# Side-chain replacements in a nanobody designed against Protein singed

The target is Protein singed, from Enterobacteriaceae.

Target sequence: MITYITVEDVNSILGATWTDESKKAKSVLMANTWMNGLNLKLPRDKATHETIIPDDVKQAGAYAALAAANGGLYQKEN

Starting nanobody, numbered sequentially along the chain: DVQLQASGGGSVQAGGSLRLSCVASQNISSFGEVGWYRQVPGSQRERVALIIGGSTYYAGSVEGRFTISRDNAKNSIYLQMNNLKPEDSAVYYCRALSTREYWGQGTQVTVSS

Predicted complex (target, then binder):
């Protein structure tokens, strides 16, 4: 499972008040799970084979976390 | 709030093409996700094609046949559908995700064999 964004990432992107502190961990987990289901083609470091998460993809992940916190992240089958 | 208006559906023969359009009432270029979903009666909506940042997603069943694009000047998202098959028949919905999700009203695509 690729980690697209962290709570710290979302705080940096959206500001620390994007949702209640008690919701942040679950919302970010839901966002990462949703993003992993998309199987996006991401750049990789040729020497280390590490996946690189571009900033605009992290921004999309942050919005997914916000949607999850508000109960609006669309669940989707394959 | 954002209003989304989908259009371009219709009836075509298998092997035909259609181009769907979705016009937003305001700028959606910075939204986290924009794209197209589809639904047949009795089933859940399924993801068809999405733009997420600079990356795209296509459902396996449409890859190579459908192309999603965006025209930021017109606040519009498009779905070019080629080599249509009867199993592509569905109501197609555009969606935009920001602080909340927004859905268009849907446009019917019917593909006859």
């Amino acid at each position: 499972m690729i980690t697209y964004i962290t709570v710290e990432d979302v705080n940096s992107i959206l500001g620390a008040t994007w949702t209640d502190e008690s919701k942040k961990a679950k919302s970010v987990l839901m966002a990462n799970t949703w993003m992993n289901g998309l199987n996006l083609k991401l750049p990789r470091d040729k020497a280390t084979h590490e996946t690189i998460i571009p900033d605009d993809v992290k921004q999309a992940g942050a919005y997914a976390a916000l949607a999850a916190a508000n109960g609006g992240l669309y669940q989707k089958e394959n | 709030d954002v209003q989304l208006q989908a259009s371009g559906g219709g009836s075509v023969q298998a092997g035909g093409s259609l181009r769907l359009s979705c016009v937003a009432s305001q700028n959606i270029s910075s939204f986290g996700e924009v794209g197209w979903y589809r639904q047949v009666p009795g089933s859940q909506r399924e993801r068809v094609a999405l733009i997420i940042g600079g990356s795209t997603y296509y459902a396996g069943s449409v890859e190579g046949r459908f192309t999603i694009s965006r025209d930021n000047a017109k606040n519009s998202i498009y779905l070019q559908m080629n080599n249509l098959k009867p199993e592509d028949s569905a109501v197609y919905y555009c969606r935009a995700l920001s602080t909340r999700e927004y859905w268009g009203q849907g446009t019917q695509v019917t593909v006859s064999s």

All structures here are computed models, and the binding outcomes are predicted from them, not measured.

## E33Y + V34I + T99D + E101L

Combining E33Y + V34I in CDR1 with T99D + E101L in CDR3 is predicted to stabilize the complex. Tyr33 keeps the glutamate's contact with target Trp34 and also reaches Leu38. Whereas Glu101 only grazes the target, Leu101 rests against its Trp34 and forms backbone hydrogen bonds with its Gly72 and Gln75. Asp99 retains a backbone hydrogen bond to target Asn70 but gives up contact with Leu66, and binder position 34 makes no steady contact before or after. Exchanging two carboxylates for largely nonpolar groups near a tryptophan plausibly helps, although no replacement can be credited alone. This variant becomes the working design.

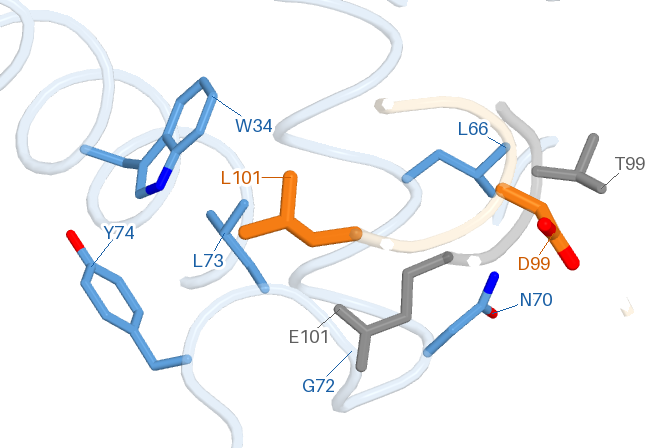
E101L and T99D are shown near target Trp34, Leu66, Asn70 and Gly72, with old side chains in gray, new ones in orange and target residues in blue. The close-ups each come from a single predicted structure, whose polar contacts are dashed; only those that persist from model to model count as bonds in the text.

## G53L + Y57R

The CDR2 pair G53L + Y57R is predicted to destabilize the complex. Leu53 settles against target Asp56 and Gln59, where glycine makes little contact, but neighboring binder Gly54 loses its backbone hydrogen bond to Asp56. Arg57 only brushes target Leu40 and Lys41, giving up the tyrosine's packing on Leu40 and bringing like charges together. These costs seem to outweigh the gains, which include contact between binder Arg47 and target Leu38. The pair is dropped.

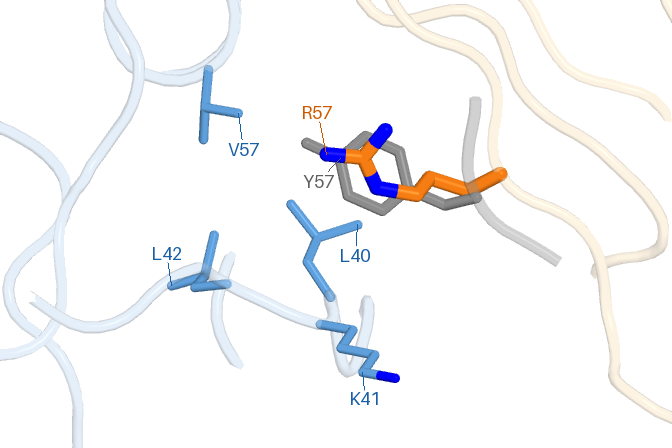
Y57R is shown beside target Leu40, Lys41, Leu42 and Val57.

## I52Y + R95H + S98P + R100P

Strong destabilization is predicted for I52Y in CDR2 together with R95H + S98P + R100P in CDR3. In the working design, Ile52 lies against target Leu40 and Val57 and Arg100 against target Gly72, while Arg95 and Ser98 are peripheral. The variant cannot be placed reliably, so its contacts are unknown. Tyrosine may crowd an aliphatic site, and two prolines may distort the loop. None of the replacements is kept.

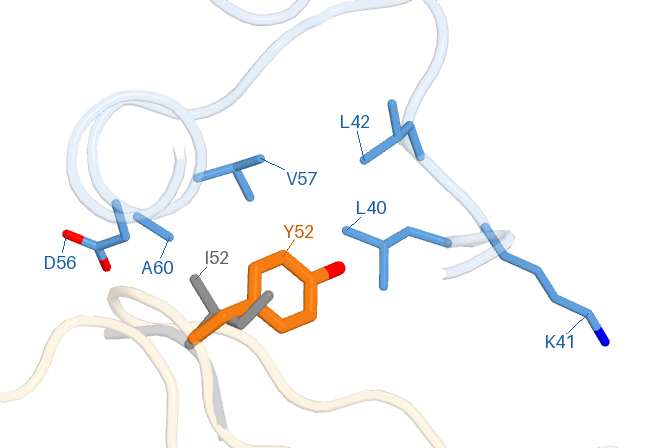
I52Y appears near target Leu40, Asp56 and Val57, with the variant laid onto the earlier design's pose.

## Y33E + G54S + D99T + L101E

The variant Y33E + G54S + D99T + L101E is predicted to destabilize the complex and is set aside. It restores three starting residues and adds a serine in CDR2. Its binding geometry is uncertain, but it removes Tyr33 and Leu101, both partners of target Trp34. The result fits a preference for nonpolar groups there, while leaving the serine's own effect unresolved.

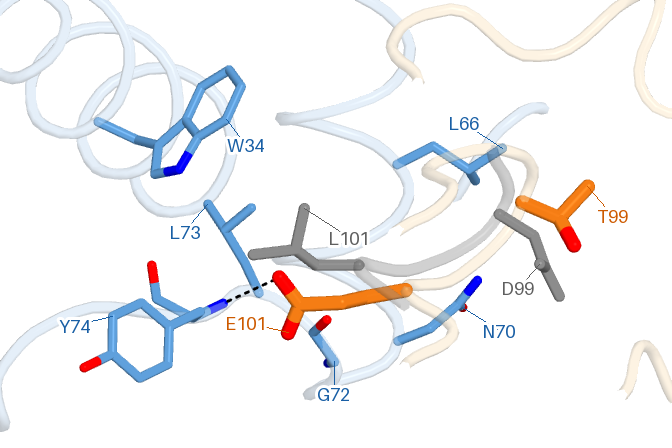
L101E and D99T are drawn with target Trp34, Leu66, Asn70 and Gly72.

## Y33R + G53F + Y57A + R100H

Changing all three loops through Y33R + G53F + Y57A + R100H is predicted to destabilize the complex greatly. No dependable pose emerges. The variant loses the Tyr33 ring that covers target Trp34 and Leu38 and the Tyr57 ring that covers target Leu40, and neither charged arginine nor small alanine is a close substitute. Added bulk at binder position 53, or histidine near target Gly72, could also contribute. The working design stands.

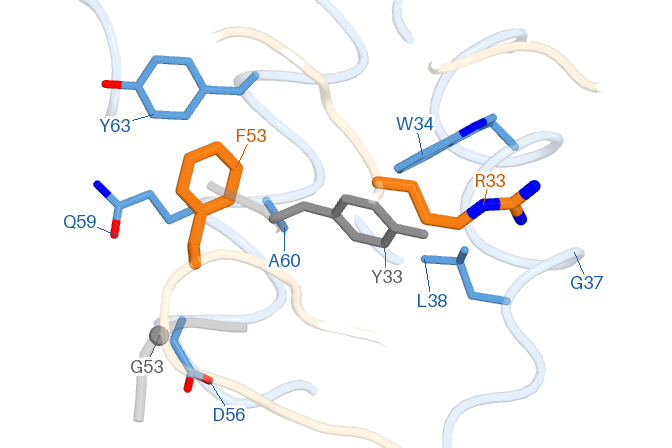
G53F and Y33R are shown with target Trp34, Leu38, Asp56 and Gln59.

## D99P

On its own, D99P in CDR3 is predicted to destabilize the complex. Asp99 uses its backbone to hydrogen-bond with target Asn70. Proline has no amide hydrogen and restricts backbone angles, either of which could upset that bond, though the variant's pose is too uncertain to confirm this. Aspartate stays.

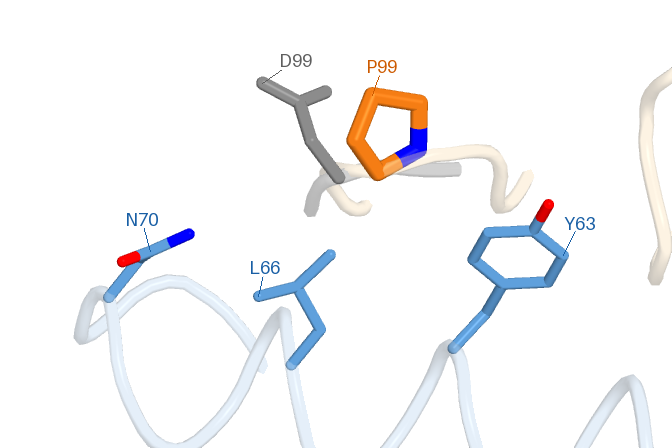
D99P is drawn near target Tyr63, Leu66 and Asn70.

## G32F + G53N + R100Q + L101F

A much less stable complex is predicted for G32F + G53N + R100Q + L101F, which is not carried forward. The two binder glycines, in CDR1 and CDR2, hardly reach the target, whereas Arg100 and Leu101 both engage its Gly72. A rigid phenyl ring might fit poorly where leucine meets target Trp34. Without a trustworthy pose, however, the loss cannot be assigned to any one replacement.

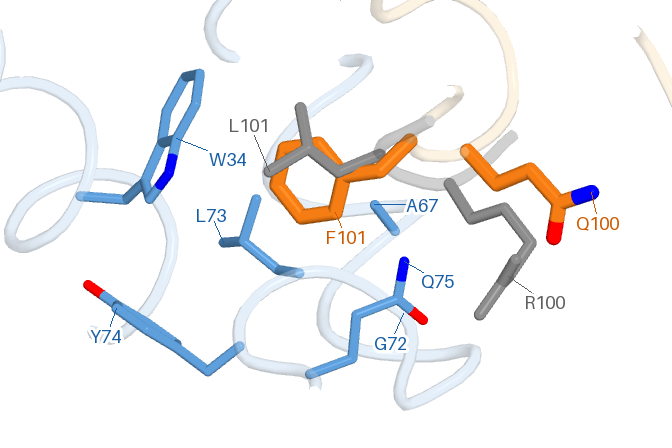
L101F and R100Q appear near target Trp34, Gly72 and Gln75, with the variant superimposed on the earlier design's pose.

## Y57W + L97A

Pairing Y57W in CDR2 with L97A in CDR3 is predicted to destabilize the complex sharply. Leu97 contacts target Trp34, Tyr63 and Ala64, bridging helical residues that alanine's methyl group is unlikely to span. Tryptophan, meanwhile, may be too large for the tyrosine's place on target Leu40. Both explanations are tentative because the variant has no well-defined placement. Neither replacement is retained.

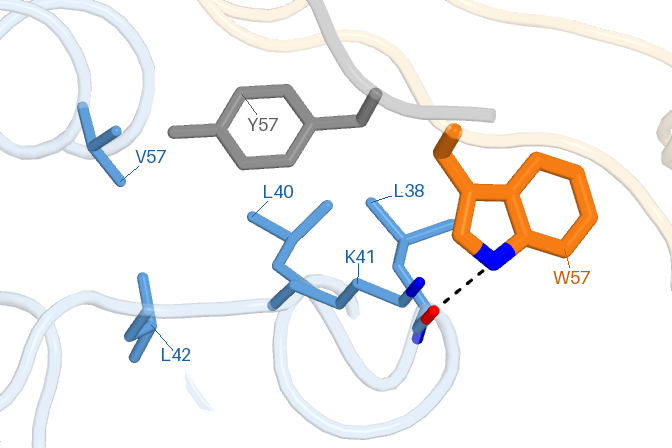
Y57W is shown among target Leu38, Leu40, Lys41 and Leu42.

## Y57V + D99E + R100Y + L101I

For Y57V + D99E + R100Y + L101I, the prediction is marked destabilization. Valine shortens the side chain facing target Leu40, and the other replacements rebuild the CDR3 stretch that meets target Asn70, Gly72 and Gln75. Isoleucine branches closer to the backbone than leucine and may not reach target Trp34 in the same way. The new contacts cannot be established, and the working design is unchanged.

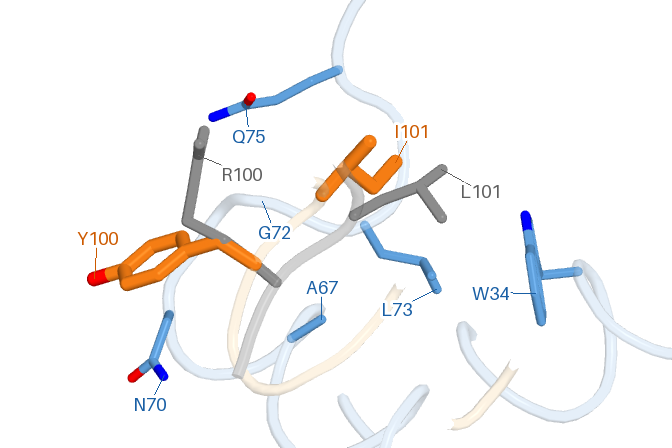
L101I and R100Y are drawn with target Trp34, Asn70, Gly72 and Gln75.

## G32Y

The single CDR1 replacement G32Y is predicted to stabilize the complex substantially. Gly32 only skims target Ala60 and Tyr63, but Tyr32 packs against both and against Gln59. The ring appears to cover a stretch of helix that glycine leaves open, adding nonpolar contact beside another aromatic residue. Since nothing else is replaced, the gain belongs to Tyr32, which enters the working design.

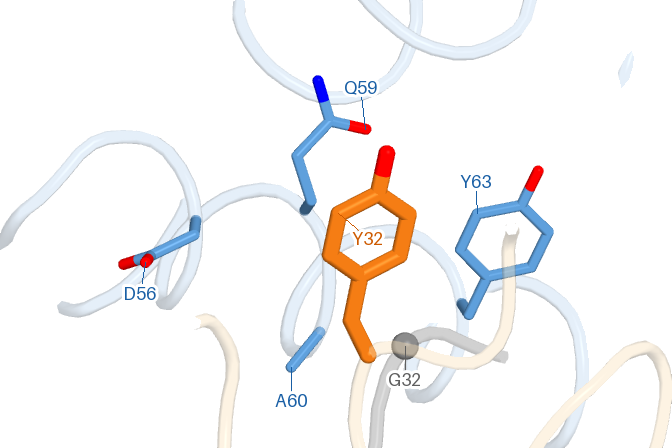
G32Y is shown with target Asp56, Gln59, Ala60 and Tyr63.

## S98I

In CDR3, S98I is predicted to destabilize the complex severely. Serine and isoleucine both make only glancing contact with target Tyr63, so local contacts do not explain the result. Elsewhere, binder Ile52 leaves target Val57, and binder Gly54 and Arg100 lose hydrogen bonds to target Asp56 and Asn70, respectively, although binder Ser55 gains one to Asp56. The branched side chain may alter how the nanobody sits. Ser98 is kept.

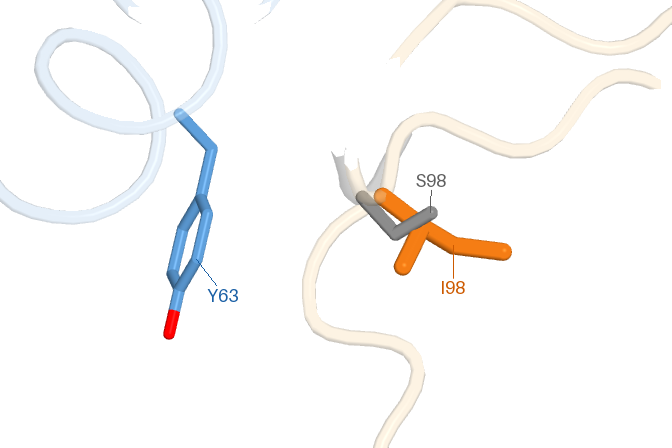
S98I is drawn beside target Tyr63.

## R100N

Predicted stability is essentially unchanged by R100N in CDR3. Arg100 hydrogen-bonds to the backbone of target Asn70 and Gly71 and lies against Asn70 and Gly72. The shorter asparagine makes only faint contact with this region, while binder Asp99 picks up packing on target Leu66. The arginine's bonds thus seem dispensable or readily compensated. With no gain, the working design retains Arg100.

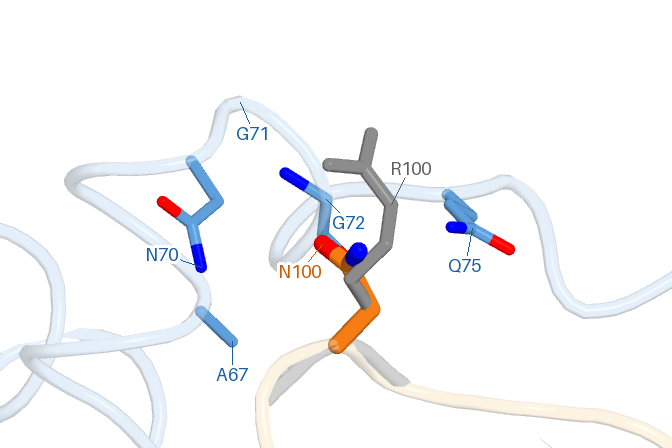
R100N is shown near target Ala67, Asn70, Gly71 and Gly72.

## Y57F

Removing a CDR2 hydroxyl through Y57F is predicted neither to stabilize nor to destabilize the complex appreciably. Phe57 preserves the packing on target Leu40 and adds Leu42. This suggests that the ring does most of the work on this nonpolar patch. Tyr57 remains in place.

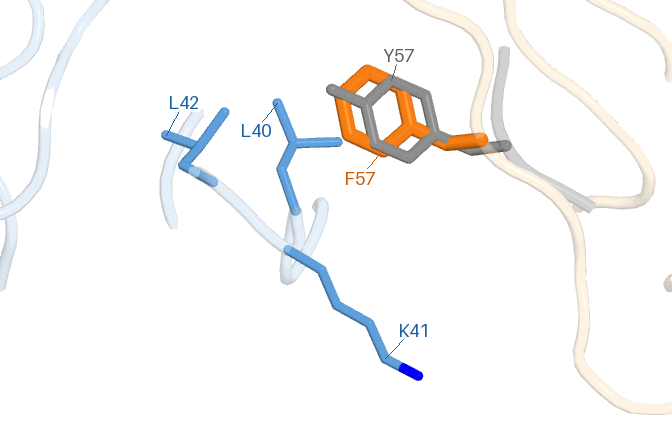
Y57F is drawn with target Leu40, Lys41 and Leu42.

## D99G

The CDR3 replacement D99G is predicted to destabilize the complex strongly. Gly99 lacks the backbone hydrogen bond to target Asn70 and merely grazes Ala67, and binder Arg100 also loses its bond to Asn70. New contacts from binder Leu50 to target Leu38 and from binder Ser55 to target Asp56 do not compensate. Since both flexible glycine and constrained proline fare worse, this position probably depends on a particular backbone conformation. Asp99 is retained.

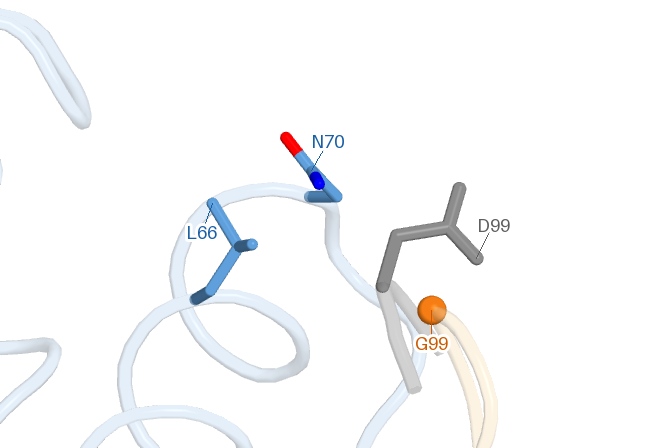
D99G is shown beside target Leu66 and Asn70.

## L101V

A large loss of stability is predicted for L101V in CDR3. Val101 keeps the main-chain hydrogen bond with target Gly72 and the packing on Leu73, but no longer reaches Trp34. Nearby, binder Leu97 loses target Tyr63, and Asp99 and Arg100 lose their bonds to target Asn70, although binder Ser55 gains one to target Asp56. Leucine's extra reach appears to help seat the whole loop, and it stays in the working design.

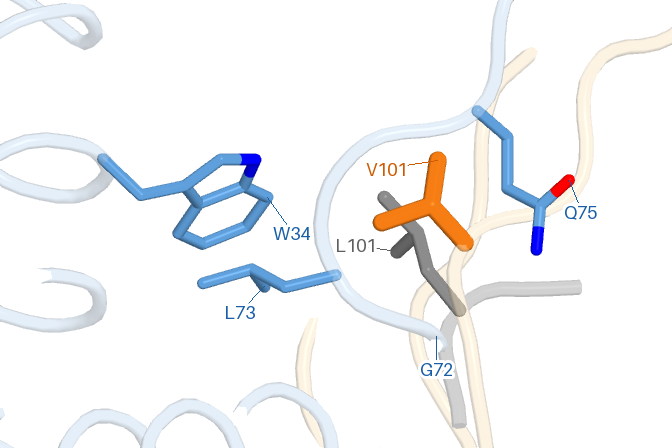
L101V is drawn with target Trp34, Gly72, Leu73 and Gln75.

## Y32K + I52V + Y57F + L97I

Together, Y32K + I52V + Y57F + L97I are predicted to destabilize the complex greatly. The nanobody adopts a different pose. Lys32 leaves the helical site held by tyrosine, lying against target Trp34 and Leu38 and forming a salt bridge with Glu77. Val52 and Phe57 move from target Leu40 to the helix around Tyr63, while Ile97 moves the opposite way. These contacts reflect wholesale rearrangement and say little about each replacement in the original pose. The variant is discarded.

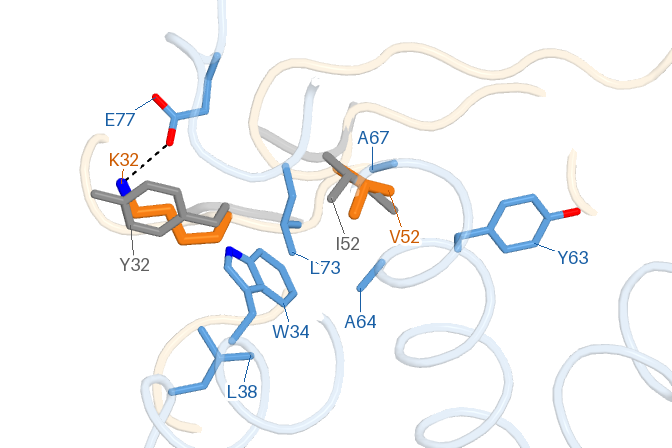
I52V and Y32K appear with target Trp34, Leu38, Tyr63 and Glu77, with the old binder laid onto the new pose.

## I52V + G54S

Within CDR2, I52V + G54S is predicted to stabilize the complex. Val52 maintains the isoleucine's contacts with target Leu40 and Val57. Ser54 preserves the backbone hydrogen bond to target Asp56 and adds one through its hydroxyl, a natural partner for a carboxylate. Binder Tyr57 also gains contact with target Lys41. The added bond, a closer fit of the smaller valine, or both could account for the improvement. Both replacements join the working design.

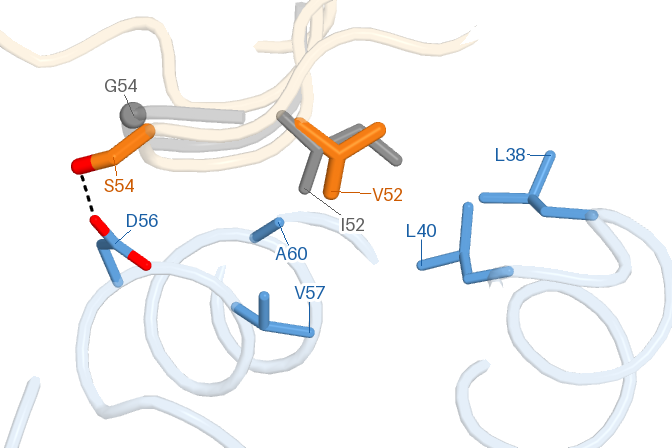
I52V and G54S are shown with target Leu40, Asp56 and Val57.

## S54M

With S54M in CDR2, the complex is predicted to be about as stable as before. Met54 keeps the backbone bond to target Asp56 and exchanges the hydroxyl's bond for packing on the same residue, while binder Arg100 gains a bond to the backbone of target Gly71. The serine hydroxyl therefore seems replaceable. Methionine offers no clear advantage and is not adopted.

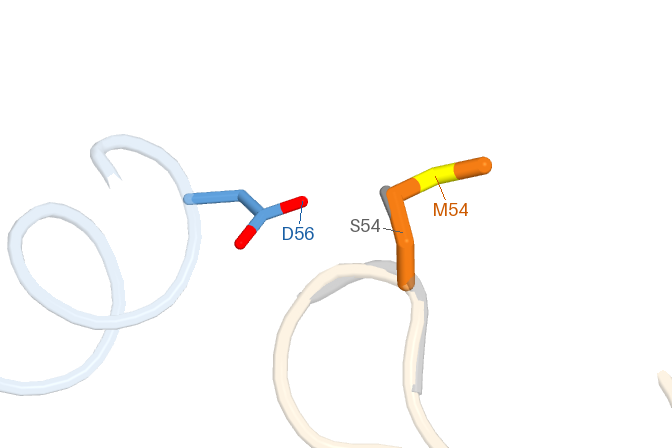
S54M is drawn beside target Asp56.

## The final design: G32Y + E33Y + V34I + I52V + G54S + T99D + E101L

The best design overall is predicted to form a far more stable complex than the starting nanobody, and its interface is modeled with confidence.

Final sequence: DVQLQASGGGSVQAGGSLRLSCVASQNISSFYYIGWYRQVPGSQRERVALIVGSSTYYAGSVEGRFTISRDNAKNSIYLQMNNLKPEDSAVYYCRALSDRLYWGQGTQVTVSS

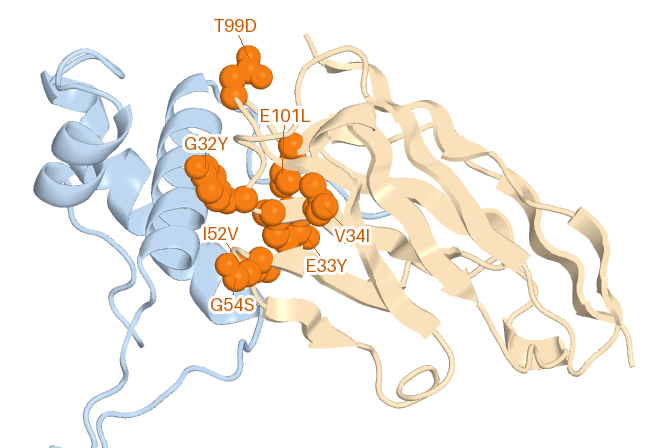
The whole final complex is shown with the target in pale blue, the binder in pale orange and the side chains that differ from the start as orange spheres.

The predictions favor a binder that covers the target's nonpolar helical surface with aromatic and leucine side chains. Tyr32, lying along target Gln59, Ala60 and Tyr63, provides the clearest individual gain. Binder position 101 favors leucine, which reaches target Trp34 while its backbone bonds to the Gly72 loop. Binder Tyr33 and Leu97 also surround Trp34, though the evidence for them comes from combined replacements. Framework Arg45 and Arg47 add contacts with target Glu77 and Leu38, respectively, and their importance is untested.

In CDR2, the favored arrangement is an aliphatic residue at 52 against target Leu40 and Val57, tyrosine or phenylalanine at binder 57, and a residue at 54, such as serine or methionine, that maintains the backbone bond to target Asp56. In CDR3, Asp99 supports the backbone bond to target Asn70, and position 100 accepts arginine or asparagine.

The predictions disfavor glycine or proline at binder 99, isoleucine at 98 and valine at 101. Less directly, they argue against charged side chains at binder 33 and 101, which face target Trp34, and against shrinking Leu97 or giving up the ring at binder 57.